User: Here is the target, a Knr4/Smi1-like domain-containing protein from Bacteroidota: MLDFIERYFHSTDEGGMGSNVPASNEQISKLEDQLNLIFPNDYKEFLKFSNGFEGLINGFVVSFCPVEQIFQNTQINCGKFFPWAIYIGTNVNVEMFVIDKRQKPYQFGLLPFIAEANDFIPLGNTFERFIERLYNNTAFKRR

And here is the starting design, a 66-residue minibinder: SSEKIDREELRKLLREAVENDDPILMQGILNMIIQGADDREELKEFGKMFGDILNEVYEELRKENQ

Here is the predicted structure of the unmutated complex.
Amino acid sequence: MLDFIERYFHSTDEGGMGSNVPASNEQISKLEDQLNLIFPNDYKEFLKFSNGFEGLINGFVVSFCPVEQIFQNTQINCGKFFPWAIYIGTNVNVEMFVIDKRQKPYQFGLLPFIAEANDFIPLGNTFERFIERLYNNTAFKRR
Amino acid sequence: SSEKIDREELRKLLREAVENDDPILMQGILNMIIQGADDREELKEFGKMFGDILNEVYEELRKENQ
């Protein structure tokens, strides 16, 4: 269920949901093969509902990239030094949102673009839990 | 000692990105650092330089806006 999207995502005049063609099951499955993982179900439903997002969570700017950009952004931002991380977005500052595939269940979390592995902050094993923790300002208060 | 990235050029780019609130330029700077580092030790060195300069830029802009 995606009720948490309406609860936590706030669109701005510059962006929001629905600006991209919704992801298909075929696009997601191809990406899962390329990245050698199976995404958490609610994240796949998010991609099929809103293939990306540009806006606010609790007043903080966030950007979640569409399915078409995940592989390339992962290679650029994570492939060299964090091959265990899958890029899914950014706080449009110095941190990226990643899925950590080193352990199961996979964790969504925060990783600075320029980081050591121990800098990863796990925020949940579902997309909803990750968004809830972003909204409740748990990750932002650590700064 | 990895001086592939010119400190003064990095400062100029970072000031531009922060002053203009330019996330595309900021992302480009971060990508340049990640791709320019040969190993994790260079990444740490570039990261410290990036962070130090970014803090200096924020402080400069704050004083100019007082």

Where does it sit on the target?

Reply: Its second and third helices lie across a site made mostly of loops. Binder Leu30, Ile33, Ile34, Leu43 and Phe50 cover a hydrophobic patch formed by target Phe81, Val94, Phe113 and Ile114. Binder Gln35, Ala37 and Arg40 make hydrogen bonds around target Lys80 and Phe81. All structures and binding effects here come from computation, not measurement.

User: The first trial is Q35P, in helix 2. How does it do?

Reply: It scores far below the starting design. Binder Gln35 hydrogen-bonds to the backbone of target Ile76 and, through its own backbone, to target Lys80. With proline, no reliable bound structure emerges. Proline lacks both the side-chain amide and the backbone NH, so it probably costs a hydrogen bond and distorts the helix.

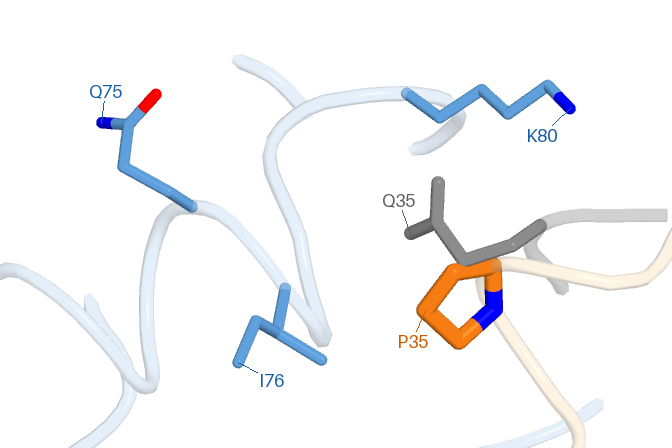
Q35P near target Gln75, Ile76 and Lys80, with the old side chain gray, the new one orange and target residues blue. Throughout, dashed lines are the polar contacts of just the one model drawn; only those that persist from model to model count as bonds in the text.

User: What about Q27I with N31Q, both in helix 2?

Reply: The pair is predicted to strengthen binding, giving a new best design so far. Binder Gln27 rests on target Phe113, whereas isoleucine also reaches target Val92, a natural match for a nonpolar side chain. Binder Gln31, one carbon longer than asparagine, keeps the contact with target Ile76 and adds a hydrogen bond to target Asn77. Binder Ile34 also gains a backbone hydrogen bond to target Lys80. Either mutation could be responsible, and both carry forward.

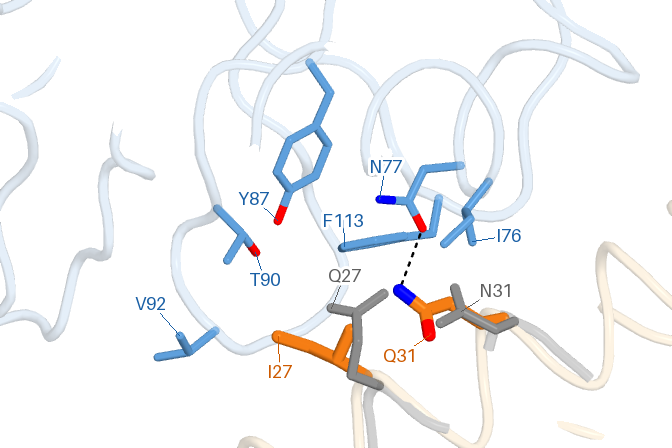
Q27I and N31Q with target Ile76, Asn77, Tyr87, Thr90, Val92 and Phe113.

User: The next trial combines I33D, D39S, L43E and F50L. What happens?

Reply: It scores far below the best design so far, and its placement on the target is uncertain. Binder Ile33 and Leu43 normally cover target Ile114, with Leu43 also against target Phe81. Putting carboxylates on those greasy surfaces is the likeliest problem. However, binder Phe50, beside target Val94, shrinks at the same time, and the peripheral loop residue Asp39 changes too.

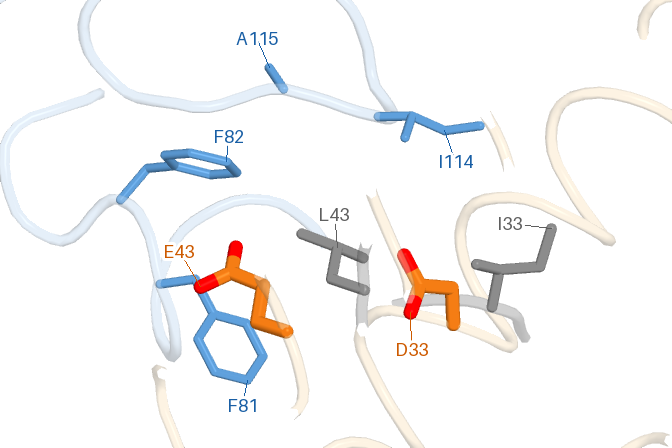
L43E and I33D near target Phe81, Phe82, Ile114 and Ala115.

User: And Q31E with L43P?

Reply: Together they are predicted to weaken binding sharply, leaving no dependable model of the complex. Glutamate at binder position 31 cannot donate a hydrogen bond to target Asn77 as glutamine can, and it brings charge next to target Ile76. Proline removes the leucine covering target Phe81 and Ile114 and may disrupt helix 3. Their effects cannot be separated.

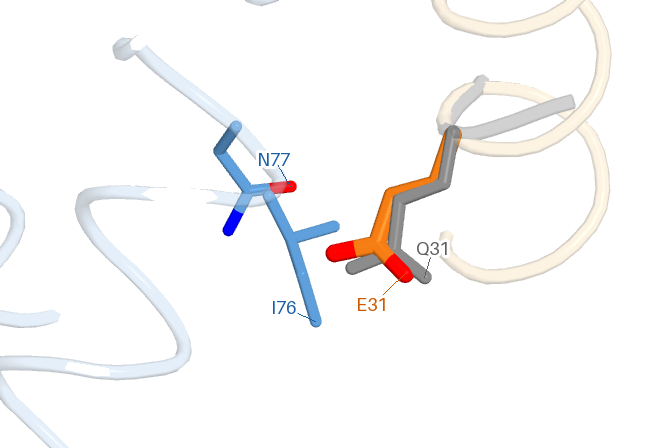
Q31E, overlaid on the earlier design's pose, beside target Ile76 and Asn77.

User: How do L30N, Q35E, A37E and D39R fare together?

Reply: This variant scores far below the best design so far, again without a trustworthy bound structure. Binder Leu30 lies against target Phe113 and Ile114, which the small, polar asparagine probably covers poorly. The other mutations rearrange charge near target Lys80 and Phe81, including a glutamate where binder Ala37 meets the Phe81 ring. Any of them could contribute.

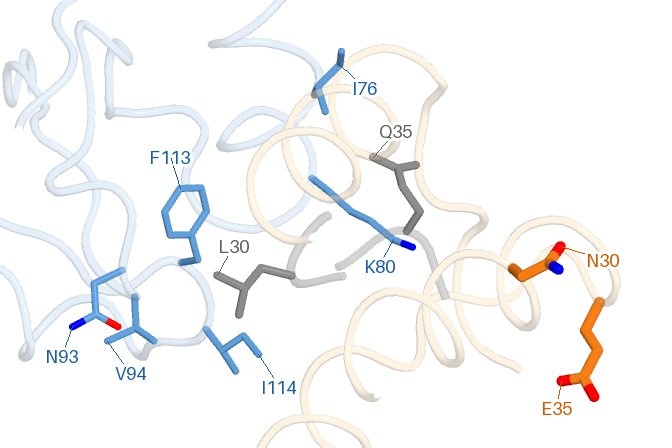
L30N and Q35E, overlaid on the earlier design's pose, with target Ile76, Lys80, Asn93, Val94, Phe113 and Ile114.

User: What does L30Q do by itself?

Reply: It scores above the best design so far and takes its place. Like leucine, binder Gln30 touches target Phe113 and Ile114, but it also reaches target Val94 and hydrogen-bonds to the backbone of target Asn93. Glutamine seems to suit this spot because its carbon stem lies on the hydrophobic patch while its amide finds a polar partner. Elsewhere, binder Met26 gains contact with target Asn93, and binder Lys44 with target Glu116.

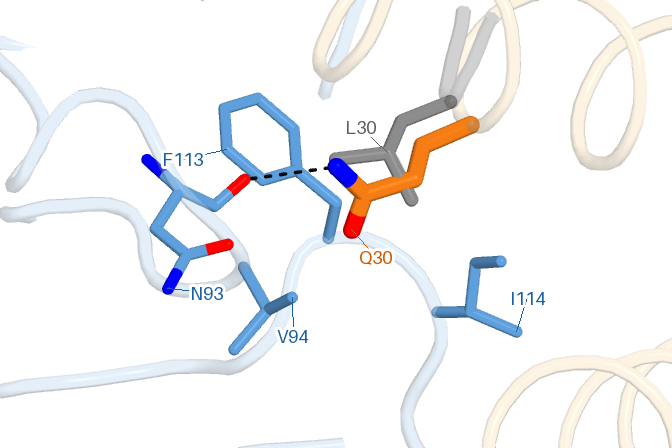
L30Q among target Asn93, Val94, Phe113 and Ile114.

User: What comes of A37I, D39N, K44R and L54Y?

Reply: The set is predicted to weaken binding greatly, though the local contacts look reasonable. Binder Ile37 keeps alanine's contacts with target Lys80 and Phe81, and Asn39 stays peripheral. Binder Arg44 adds a salt bridge to target Glu116, and Tyr54 adds a hydrogen bond to target Asn93. But binder Ile34 loses target Phe81. The bulkier Ile37 may crowd that ring, although these contacts do not fully explain the drop.

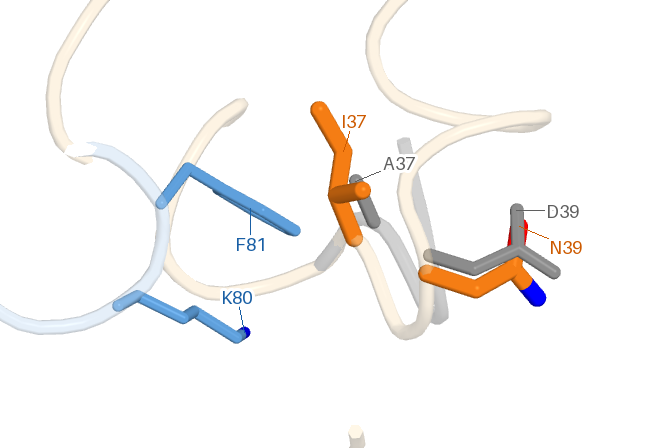
A37I and D39N near target Lys80 and Phe81.

User: How about I33M with F50K?

Reply: That combination scores far below the best design so far, with no convincing binding position. Binder Ile33 and Phe50 both touch target Ile114, and Phe50 also covers target Val94. Methionine is still hydrophobic, so the stronger suspect is lysine, which replaces a broad nonpolar ring with a flexible, charged chain.

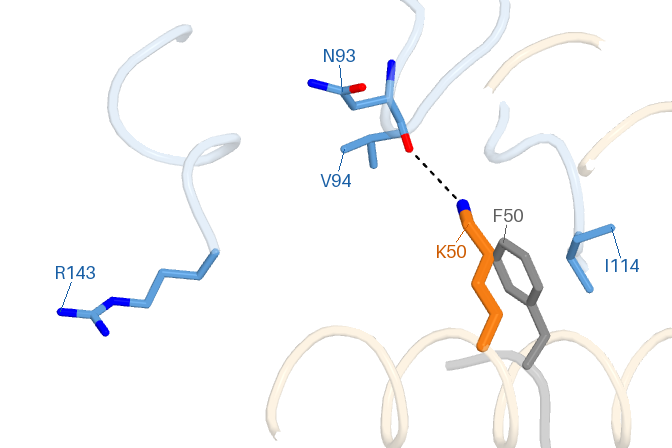
F50K near target Asn93, Val94, Ile114 and Arg143.

User: And A37S alone, in the loop between helices 2 and 3?

Reply: This one mutation is predicted to weaken binding substantially. Binder Ser37 retains the backbone hydrogen bond to target Lys80 but loses alanine's contact with target Phe81, presumably because a hydroxyl suits the ring less than a plain methyl. The whole binder seems to shift: its Ile27 leaves target Phe113 and picks up Thr90, and its Gln30 loses target Val94. A new hydrogen bond from binder Gln31 to target Asn73 does not compensate.

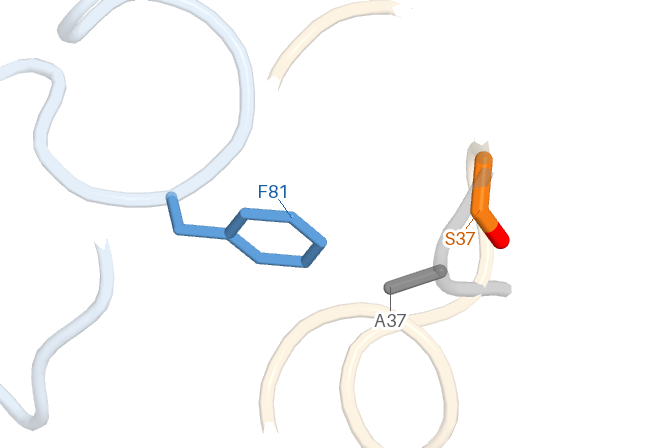
A37S beside target Phe81.

User: What is the outcome for Q30R, I33Y, A37G and D39E?

Reply: They score far below the best design so far, and the complex cannot be modelled with confidence. Binder Arg30 brings charge to the patch around target Phe113, Tyr33 puts a much larger group beside target Ile114, and Gly37 gives up the methyl against target Phe81. Each is a plausible cause, while binder position 39 has little contact to lose.

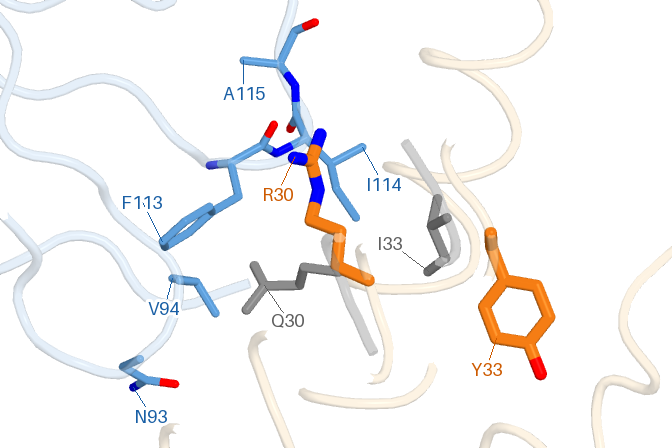
Q30R and I33Y, overlaid on the earlier design's pose, with target Asn93, Val94, Phe113, Ile114 and Ala115.

User: What does the trial of Q31H with K44M show?

Reply: Predicted binding is much weaker. Binder His31 still touches target Ile76 and hydrogen-bonds to target Asn77, while binder Met44 keeps contact with target Glu116 and adds Ala115. The contacts offer no clear explanation. One possibility is that removing lysine's positive charge near Glu116 is costly.

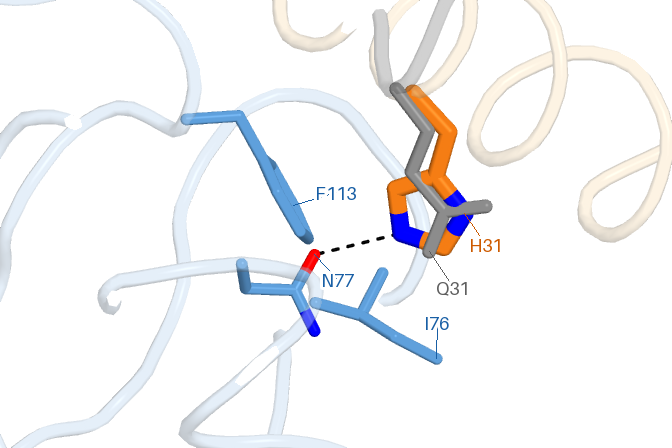
Q31H with target Ile76, Asn77 and Phe113.

User: Now V18K, Q35Y, G36L and N55D, spread over three helices?

Reply: This variant scores above the best design so far, so all four mutations carry forward. Binder Val18 has no lasting target contact, but the longer lysine hydrogen-bonds to target Asn93 and the backbone of target Arg143. Binder Asn55 only grazes Arg143, whereas aspartate forms a salt bridge with it. Binder Gly51 and Tyr58 also engage that arginine, and binder Leu43 gains target Phe82.

Binder Tyr35 simply keeps the backbone hydrogen bond to target Lys80, and Leu36, like glycine, hardly touches the target. The new network around Arg143 is the likeliest benefit, though no mutation is isolated.

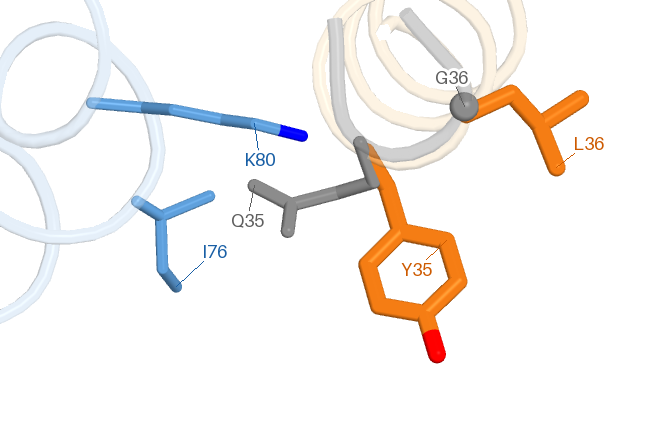
Q35Y and G36L near target Ile76 and Lys80.

User: What follows from Y35N with L43Q?

Reply: The pair is predicted to weaken binding. Binder Asn35 preserves the backbone hydrogen bond to target Lys80. Binder Gln43 keeps target Phe81 and hydrogen-bonds to the backbone of target Ala115, but gives up leucine's contacts with target Phe82 and Ile114. Binder Lys18 also loses its hydrogen bonds. Unlike at position 30, glutamine here sacrifices hydrophobic contact, which may explain the decline.

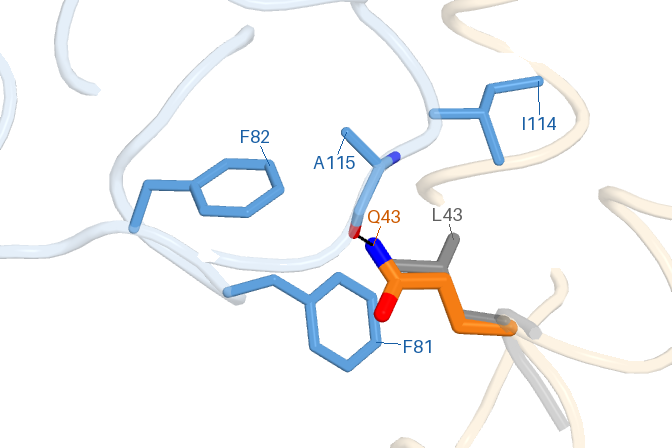
L43Q among target Phe81, Phe82, Ile114 and Ala115.

User: And Q30V with D55E?

Reply: These score far below the best design so far. Binder Val30 still touches target Phe113 and Ile114, but loses Val94 and cannot hydrogen-bond to Asn93. Binder Glu55 keeps aspartate's charge yet loses the salt bridge to target Arg143, suggesting that length matters too. Binder Lys18 and Gly51 also let go of that arginine.

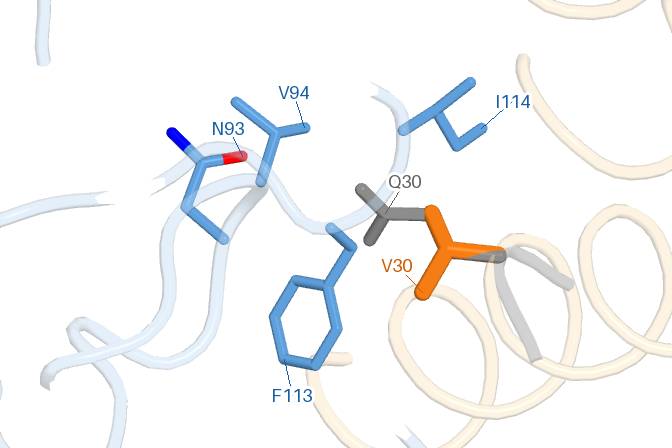
Q30V near target Asn93, Val94, Phe113 and Ile114.

User: How does the set K18Q, M26H, F50K and Y58W compare?

Reply: It brings a large drop in predicted binding. Binder Gln18 lacks lysine's hydrogen bonds to target Asn93 and Arg143, and binder Lys50 abandons target Val94 and Ile114. Binder His26 adds contact with target Val92, while Trp58 keeps target Arg143 but loses Arg142. Binder Gln30 loses its hydrogen bond too. Both variants containing F50K fare badly, hinting that the ring matters, but both carry other mutations.

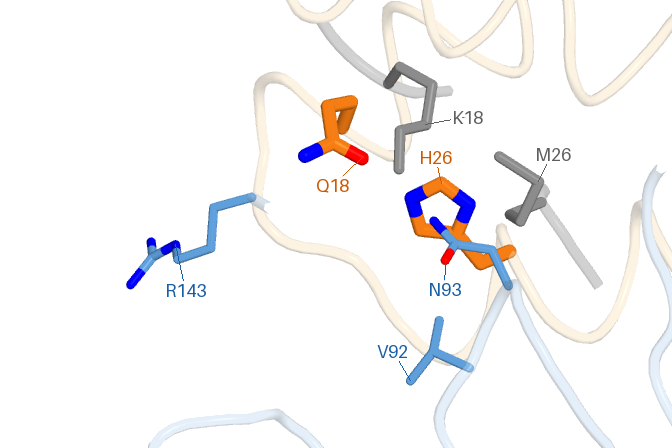
M26H and K18Q with target Val92, Asn93 and Arg143.

User: What about Q30N with F50V?

Reply: The result scores far below the best design so far. Binder Asn30 still hydrogen-bonds to the backbone of target Asn93 and touches Phe113, but loses Val94 and Ile114. Binder Val50 loses Val94 too and only brushes Ile114. The two shorter side chains probably leave that patch underfilled, and a salt bridge gained between binder Lys44 and target Glu116 does not rescue the design.

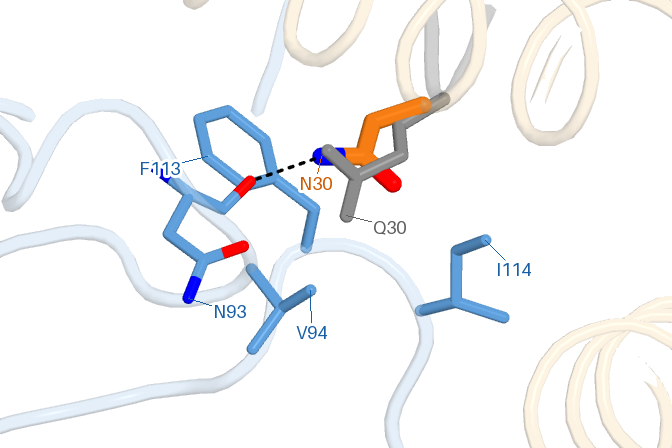
Q30N near target Asn93, Val94, Phe113 and Ile114.

User: And I5L, Q30L, R40K and D55N?

Reply: This variant scores below the best design so far. Binder Leu30 keeps the hydrophobic contacts but cannot hydrogen-bond to target Asn93. Binder Lys40 still touches target Phe81 but lacks arginine's hydrogen bond to its backbone. Neutral binder Asn55 loses target Arg143, and binder Lys18 loses its hydrogen bonds. Position 5 has no lasting target contact either way, so the combined polar losses are the probable cause.

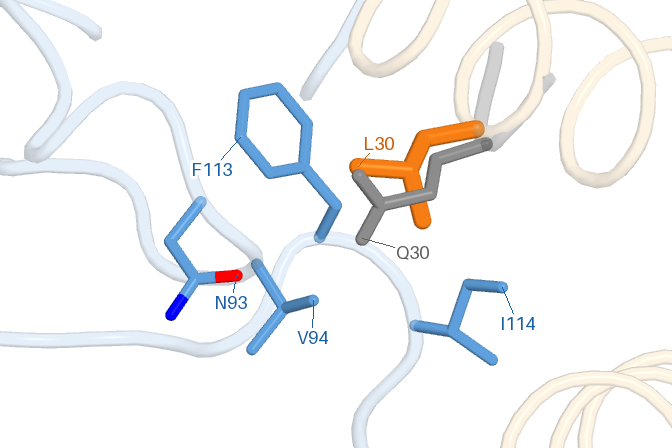
Q30L among target Asn93, Val94, Phe113 and Ile114.

User: Which design comes out best overall?

Reply: The one carrying V18K, Q27I, L30Q, N31Q, Q35Y, G36L and N55D. It scores far above the starting design, and its interface is predicted with confidence.

Its sequence is: SSEKIDREELRKLLREAKENDDPILMIGIQQMIIYLADDREELKEFGKMFGDILDEVYEELRKENQ

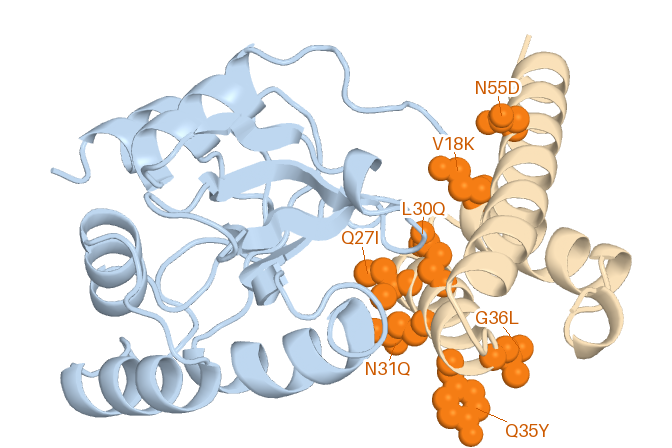
The whole final complex, with the target pale blue, the binder pale orange and side chains that differ from the start as orange spheres.

User: So what does this target want from a binder?

Reply: The predictions favor a well-covered hydrophobic center with polar contacts around it. Binder Ile27, Ile33, Ile34, Leu43 and Phe50 supply nonpolar side chains for target Phe81, Phe82, Val94, Phe113 and Ile114. The clearest evidence comes from single mutations: binder position 30 prefers glutamine to leucine, apparently because it both packs and hydrogen-bonds to target Asn93, and position 37 prefers alanine to serine against target Phe81.

At the edges, the predictions favor binder Gln31 at target Asn77, backbone hydrogen bonds to target Lys80, and binder Arg40 at the backbone of target Phe81. Around target Arg143, they favor a long donor in binder Lys18, a short acid in Asp55 and an aromatic ring in Tyr58. These preferences are less certain, because they come from grouped mutations or contacts alone.

They disfavor proline in the contacting helices, charge on the hydrophobic patch, shorter side chains at binder positions 30 and 50, and new hydrogen bonds bought at the expense of central packing.